Interviewer: The binder covers a surface of strands and adjoining loops on the bacterial ATP synthase epsilon chain.

The target sequence is: MPEPICPTDGAEKKDLEVADNTITCRLVTPSEELLNEQVVYASVPAWDGLIGFQHGGSPLVSRLGLGKLRLDFPAEAGSGSREYLVEDGFVEMGQNELVILAERAVAAEAIVESEAKAELAEAEARIVPDDAPNKLEAVEQVTRAKERARLKLSMAQGSKSAGI

The starting binder is: SKKAKRMWRNIMDGAEIYGEIFAVVRRKERKLAALPEGSPEAKKIEKEIRELLKELWELQKMIRKMIREFIKELKKEKAQ

A model of the two together, with the target as the first chain:
């Protein structure tokens, strides 16, 4: 038998079991908190791949990459999903609270296809001079700008409501 | 604001340190899995892992506190 739990609330009465398998999810940028809601699942683009989060998950802090954040909502909130493009930062999970700290974040529905196309064209036109100071860093920034713009365009086109 | 940007950077620095320690724990866990259970080497690594996990727990508490303070600062600035 495991050691008795000091706060043994469940032994005194029938707990009102909340069949709620949710975690609190907060999405925060340097300037604002974009979301503070309950979700049943979160797919988070960490630096080395996607990490899934759900109720009862272990404590974790991980570096955020560039990618699509997907949040799945409980039946009480309509069972839908929301997506954000996020880039850089950290994700922290503990005590069923997931906090995503993103340097940049934009909701999928706020992405305008024509703006994403222009952003991609601008990024593809960038040239890093051979003699640029910190050339490796500059090339990486251009690569990231292209990746970001491609993701934005892909997310804007995902509905297919107007076609490509 | 400059204050909120400094707070953000402090959080990011703490999270970076957390990630570095966590990577060490993961490497030690992989090394432990390759060792005979109960061997002297395994016991030493288990102790090292426990000590590192205590550090991670304290650092995560500090990061959580900094996040709460940052969000409070953001709300204060938005109310102006």
């Amino acid at each position: 038998m495991p050691e008795p739990i000091c706060p043994t609330d469940g032994a005194e009465k029938k707990d009102l079991e909340v069949a709620d398998n949710t975690i609190t999810c907060r999405l925060v940028t340097p300037s604002e908190e974009l979301l503070n809601e309950q979700v049943v699942y979160a797919s988070v683009p960490a630096w080395d791949g996607l990490i899934g989060f759900q109720h009862g998950g272990s404590p974790l802090v991980s570096r955020l990459g560039l990618g699509k954040l997907r949040l799945d909502f409980p039946a009480e909130a309509g069972s839908g999903s929301r997506e954000y493009l996020v880039e850089d930062g950290f994700v922290e999970m503990g005590q069923n609270e997931l906090v995503i700290l993103a340097e940049r974040a934009v909701a999928a529905e706020a992405i305008v296809e024509s703006e994403a196309k222009a952003e991609l064209a601008e990024a593809e036109a960038r040239i890093v001079p051979d003699d640029a100071p910190n050339k490796l860093e500059a090339v990486e920034q251009v690569t990231r700008a292209k990746e970001r713009a491609r993701l934005k365009l892909s997310m804007a086109q995902g509905s297919k409501s107007a076609g490509i | 604001s400059k204050k909120a940007k400094r707070m953000w950077r402090n959080i990011m620095d703490g999270a970076e340190i957390y990630g570095e320690i966590f990577a060490v724990v993961r490497r030690k866990e992989r090394k432990l899995a390759a060792l005979p259970e109960g061997s002297p080497e395994a016991k030493k690594i288990e102790k090292e892992i426990r000590e590192l996990l205590k550090e991670l727990w304290e650092l995560q508490k500090m990061i959580r506190k900094m996040i709460r303070e940052f969000i409070k600062e953001l709300k204060k600035e938005k109310a102006q």

What does that surface offer?

Designer: Nonpolar target residues such as V28, P30, V61, F90 and L101 lie among charged ones, including R63, E92 and E103. The 80-residue minibinder meets them with two helices. All structures and binding effects here are computed rather than measured. Each step makes substitutions in the running best binder, and they carry forward only if the prediction improves.

Interviewer: Do E16D, R64M and L74F increase binding, decrease it or leave it unchanged?

Designer: Predicted binding decreases sharply. The substitutions shorten E16, which forms a salt bridge with target R63, remove the charge pairing R64 with target E92, and enlarge L74 beside target S31 and E32. No reliable bound arrangement emerges, and the blame cannot be divided.

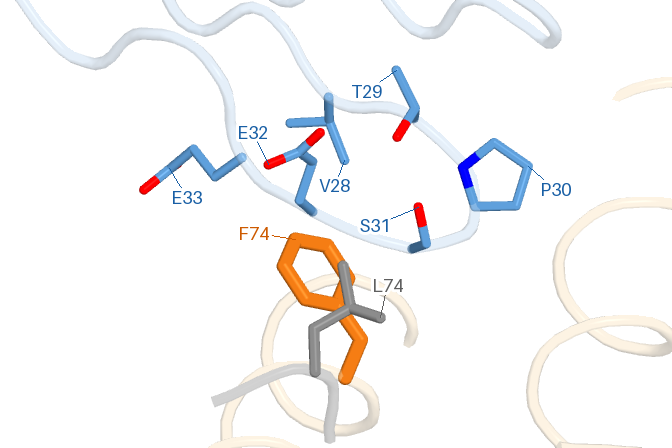
L74F is shown near target P30, S31 and E32, with the old side chain gray, the new one orange and target residues blue. The close-ups each come from a single predicted structure, whose polar contacts are dashed; a bond that most other predictions lack is treated as absent in the text.

Interviewer: Do M12P and Q60N make the binder stick better?

Designer: No, predicted binding is far worse. M12 rests on target G89, F90 and L101, while Q60 hydrogen-bonds to target E92 and the M93 backbone. The variant's placement is uncertain, but proline may disrupt the first helix, and asparagine may be too short for those bonds.

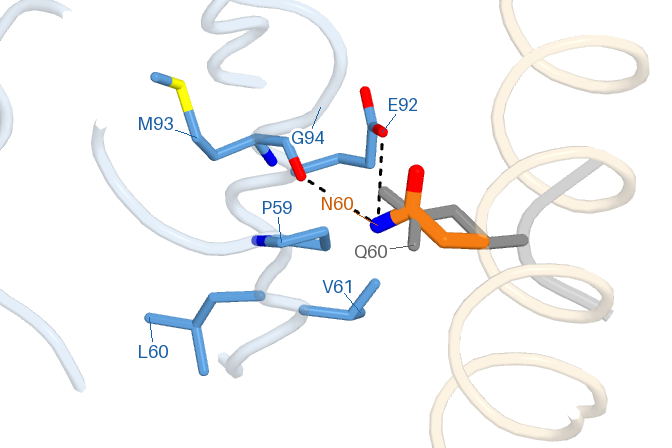
Q60N is shown with target V61, E92 and M93.

Interviewer: Would a variant with W8F and Y18W bind less well than the running best?

Designer: Yes, it is predicted to. Phenylalanine keeps W8's packing around target P30 and L101 but lacks the ring NH that hydrogen-bonds to target E103, a plausible cause. Position 18 touches target V61 with either ring.

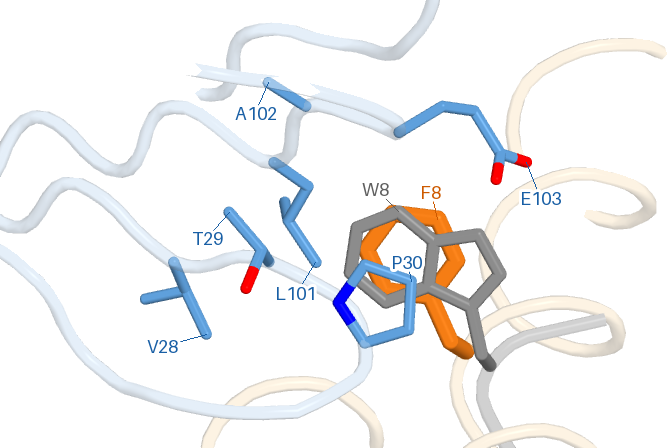
W8F is shown with target P30, L101 and E103.

Interviewer: How would you classify A15P, K31R and F70H?

Designer: As a decrease in predicted binding. F70 lies against target V28 and P30, which the more polar histidine only grazes. P15 still meets target F90 but may strain its helix. Binder position 31 makes no lasting contact either way.

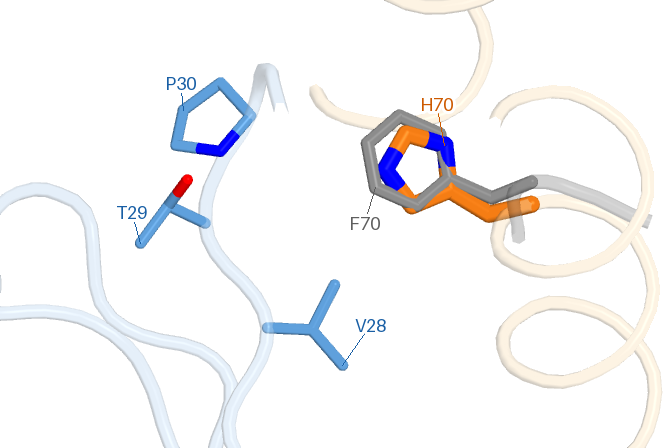
F70H is shown with target V28, T29 and P30.

Interviewer: Do W8M, Q60N and L74F improve the hold?

Designer: No, the computed hold is much weaker, with no dependable placement. Methionine cannot supply W8's broad ring or its hydrogen bond to target E103. The substitutions beside target E92 and S31 may add to the damage.

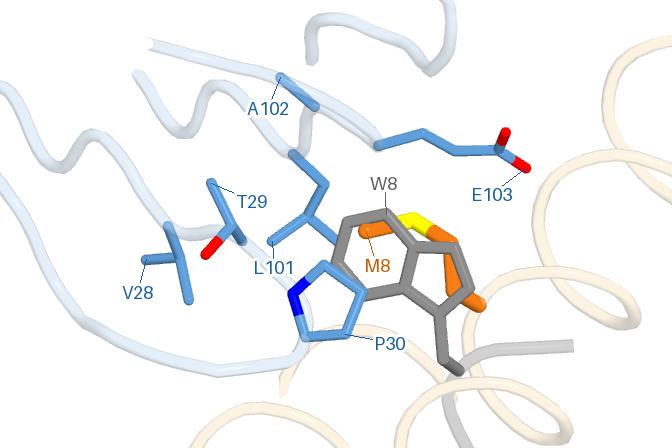
W8M is shown with target P30, L101 and E103.

Interviewer: Would E16M, Y18W and L74H weaken binding?

Designer: Yes, greatly, according to the prediction. E16M removes the charge facing target R63, and L74H puts a polar ring where leucine meets target S31 and E32. The new contacts are too uncertain to separate those effects from that of Y18W.

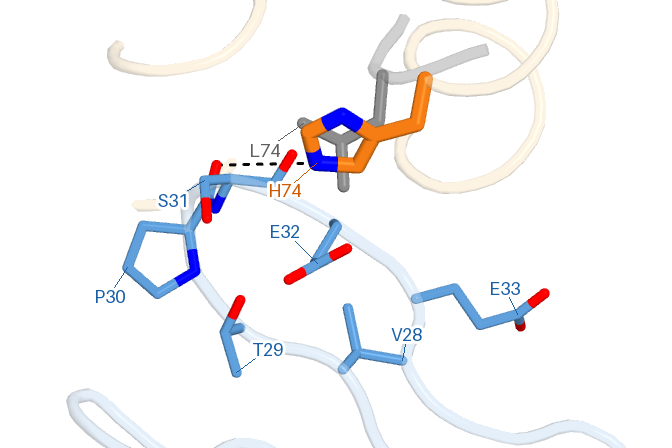
L74H is shown with target S31 and E32.

Interviewer: Is binding increased, decreased or unchanged with Y18W and F22Y?

Designer: Predicted binding increases, and this becomes the running best. W18 contacts target V61 as tyrosine does, while binder position 22 has no stable contact before or after. The larger ring may cover the nonpolar valine better, though neither substitution is tested alone.

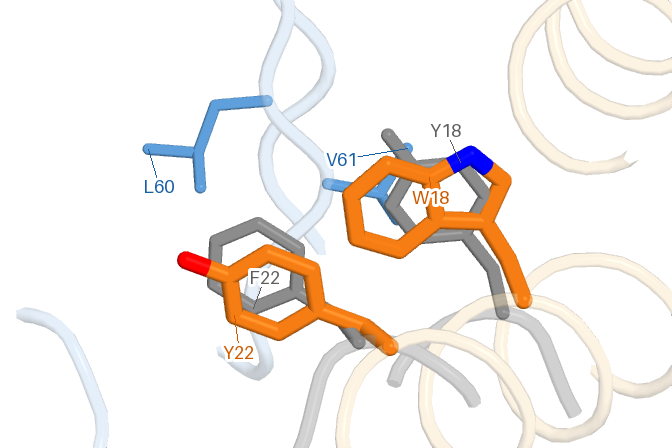
Y18W and F22Y are shown with target L60 and V61.

Interviewer: Do E16W and L74Y make that design stick better?

Designer: No, modelled binding is far worse, and the complex is uncertain. Tryptophan cannot keep E16's salt bridge to target R63, and tyrosine may be too bulky for leucine's place against target S31 and E32.

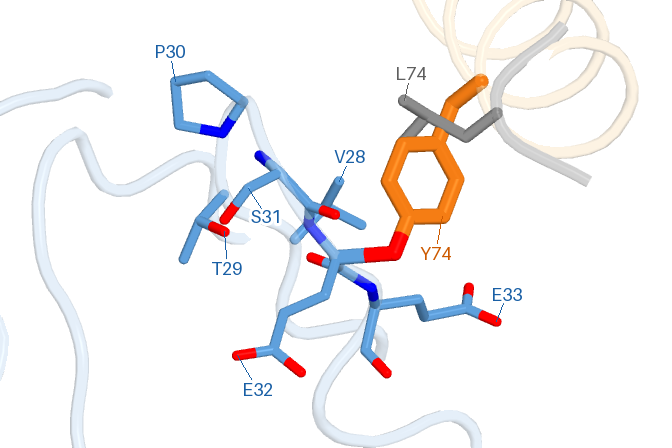
L74Y is shown with target S31 and E32.

Interviewer: Would the Q60N and I67M variant bind less well?

Designer: Yes, far less well in the prediction, with no trustworthy placement. Q60 touches target V61 and hydrogen-bonds to target E92 and M93, so its reach probably matters. Flexible methionine may also fit target V99 and L101 less snugly than branched I67.

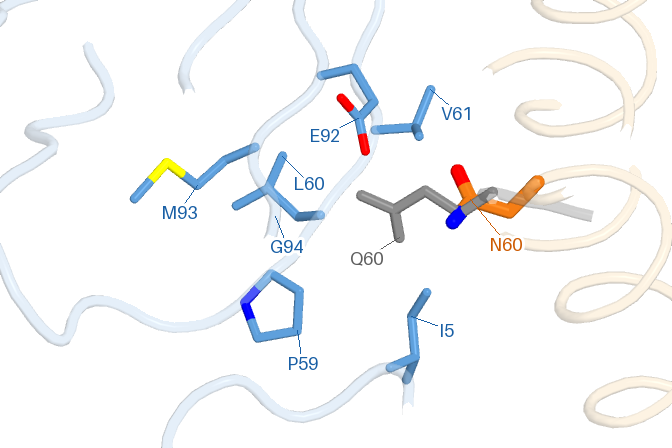
Q60N is shown with target V61, E92 and M93.

Interviewer: Which way do Q60R and K78H move binding?

Designer: Predicted binding goes down. R60 forms a salt bridge with target E92 but loses glutamine's bond to the target M93 backbone. H78 trades a salt bridge with target E32 for packing there and a bond to the target S31 backbone. Binder R64 gains a bond to the target E97 backbone, apparently without making up the difference.

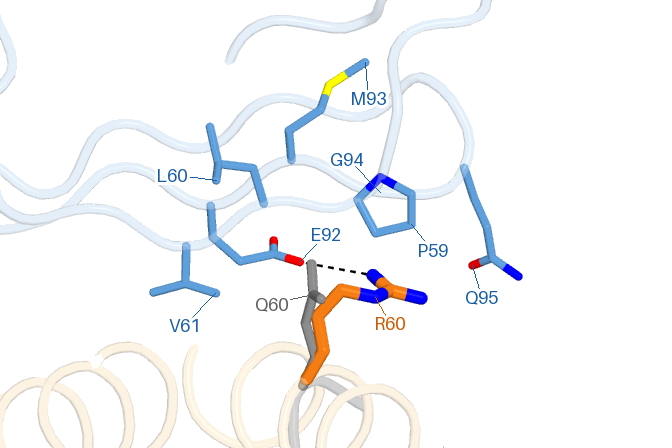
Q60R is shown with target E92 and M93.

Interviewer: Do A15F, Y22F and W57R strengthen the hold?

Designer: Yes, computed binding improves, and all three join the running best. A15 touches only target F90, whereas phenylalanine also reaches target V61, E92 and L101. Filling that largely nonpolar space probably helps, even as binder E16 loses its packing on F90. Binder position 22 still has no steady contact, and W57R removes a glancing one with target Q95, but either could contribute.

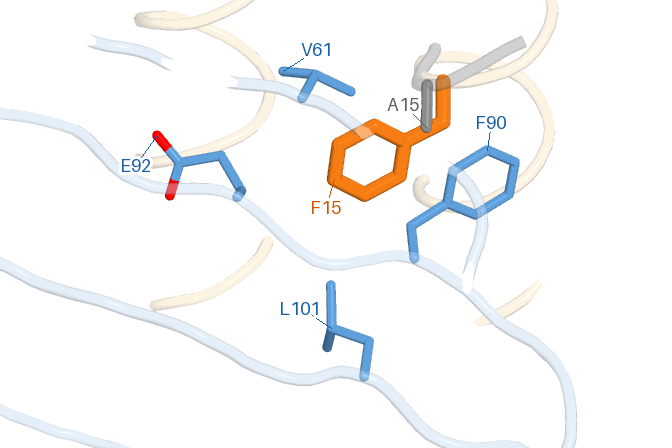
A15F is shown with target V61, F90, E92 and L101.

Interviewer: Would a variant with E16M and K75H bind less well than this running best?

Designer: No, it is expected to bind about as well, so neither is kept. M16 gives up the salt bridge to target R63 and only brushes target F90. H75 turns a faint contact with target E33 into a hydrogen bond. The effects may cancel, or both may be small.

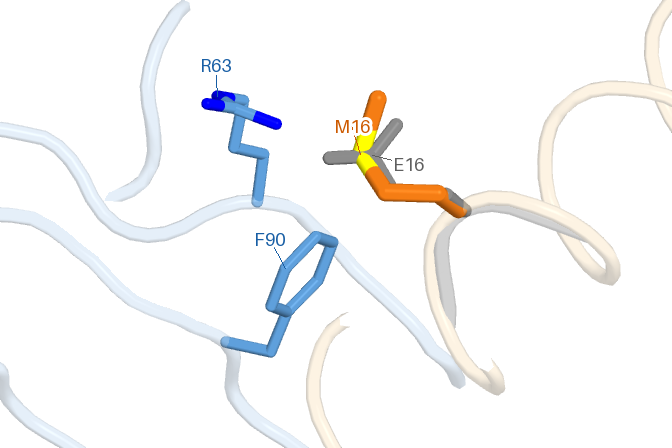
E16M is shown with target R63 and F90.

Interviewer: How do you classify E16D, I71K and L74F?

Designer: As a large predicted decrease, without a reliable complex. I71 sits against target R26, V28 and E33, so lysine would bring positive charge near an arginine and a nonpolar valine. The shorter D16 and larger F74 are also suspects, having appeared together in an earlier poor variant.

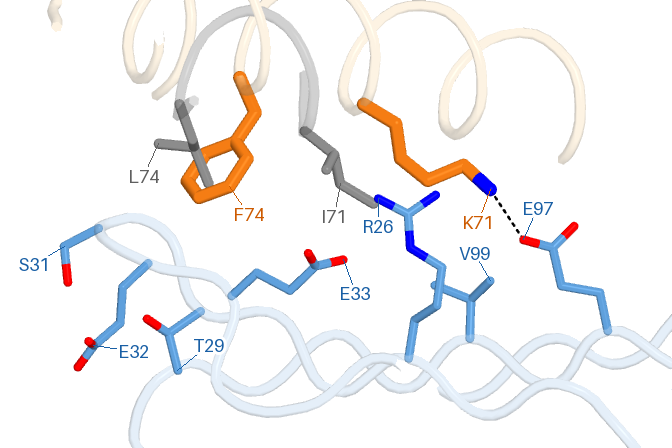
L74F and I71K are shown with target R26, S31, E32 and E33.

Interviewer: Do F15A, W18F and A79K help it stick?

Designer: No, predicted binding is worse. Alanine keeps only target F90 from F15's contacts, the likeliest cost. F18 still meets target V61, and binder position 79 has no persistent contact. Elsewhere, binder R64 gains bonds to the target backbone, while binder Q60 and I71 lose some packing.

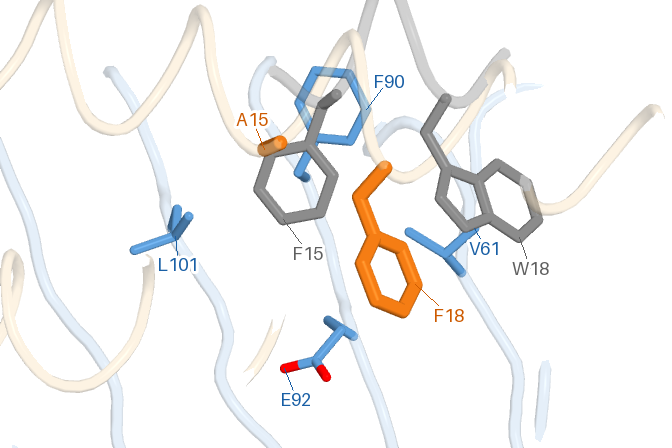
F15A and W18F are shown with target V61, F90 and L101.

Interviewer: Would W8N and F15M reduce binding?

Designer: Yes, the modelled loss is large. W8 spans target V28 to P30 and L101 to E103, whereas asparagine touches only P30 and loses the E103 hydrogen bond. M15 retains target F90 and L101 but misses V61 and E92. Both sites seem to favor a broad ring.

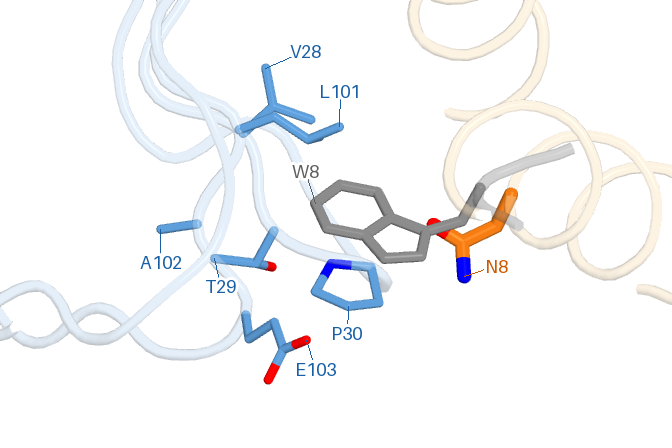
W8N is shown with target P30, L101 and E103.

Interviewer: Does binding rise, fall or hold with F15W, I71F and L74F?

Designer: It falls steeply in the prediction. W15 loses target L101, F71 exchanges target E33 for V99, and F74 adds target V28. Meanwhile binder Q60, I67 and F70 lose packing against target E92, V99 and P30, respectively. The larger rings may push their neighbors out of place.

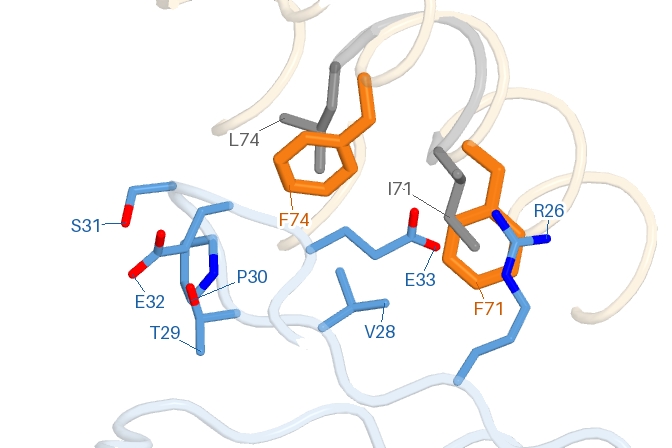
L74F and I71F are shown with target R26, V28, S31 and E32.

Interviewer: Do F15P and L53V give a tighter binder?

Designer: No, computed binding is far weaker. Proline keeps target V61 and F90 but loses E92 and L101, and it may distort the helix. Binder position 53 has no steady contact in either form. New packing by binder I11 and I63 on target F90 apparently cannot compensate.

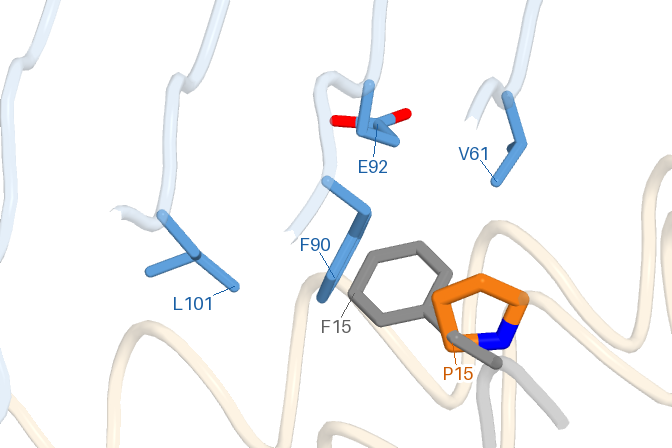
F15P is shown with target V61, F90, E92 and L101.

Interviewer: Would a variant with just F15A and W18F bind less well?

Designer: Yes, it is predicted to bind far less well. Position 15 again retreats to target F90, while F18 stays on target V61. Binder W8, M12 and Q60 also lose packing against target V28, F90 and E92, respectively. The drop is larger than with A79K included, which no direct contact at position 79 explains.

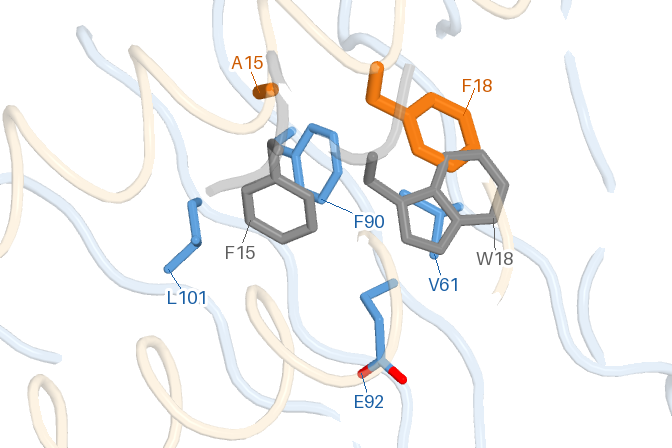
F15A and W18F are shown with target V61, F90, E92 and L101.

Interviewer: Which design is best overall?

Designer: The one carrying A15F, Y18W and W57R, with position 22 back to phenylalanine. It is predicted to bind far better than the start, with a confidently modelled interface.

Its sequence is: SKKAKRMWRNIMDGFEIWGEIFAVVRRKERKLAALPEGSPEAKKIEKEIRELLKELRELQKMIRKMIREFIKELKKEKAQ

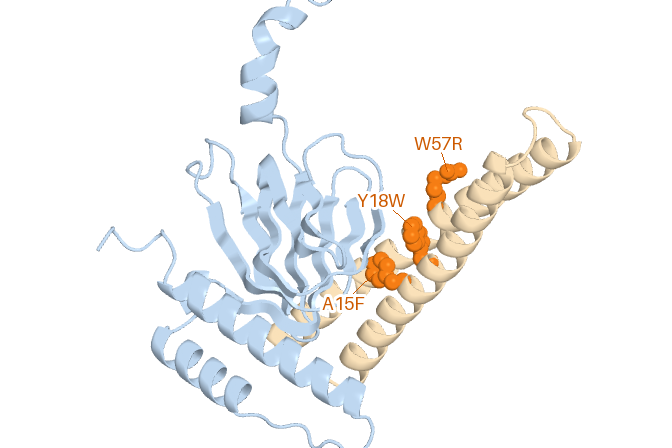
The whole complex is shown with the target pale blue, the binder pale orange and side chains that differ from the start as orange spheres.

Interviewer: What does this target want from a binder?

Designer: On the first helix, the predictions favor broad nonpolar coverage: tryptophan at 8, lying over target P30 and L101 and bonding to E103, methionine at 12 on target F90 and L101, phenylalanine at 15 between target V61, F90 and L101, and tryptophan at 18 on target V61. Binder E16 pairs with target R63 but appears replaceable, at least by methionine alongside K75H.

On the second helix, they favor glutamine at 60 and arginine at 64 as polar partners for target E92. Nonpolar side chains follow: I67 against target V99 and L101, F70 and I71 around target V28, and L74 beside target S31 and E32.

They disfavor proline in the first helix, smaller side chains at 8 or 15, asparagine or arginine at 60, polar residues at 70 or 71, and rings at 74. Those warnings come from combined substitutions, so each is an inference, but together they suggest matching each side chain to the space available while preserving its neighbors' contacts.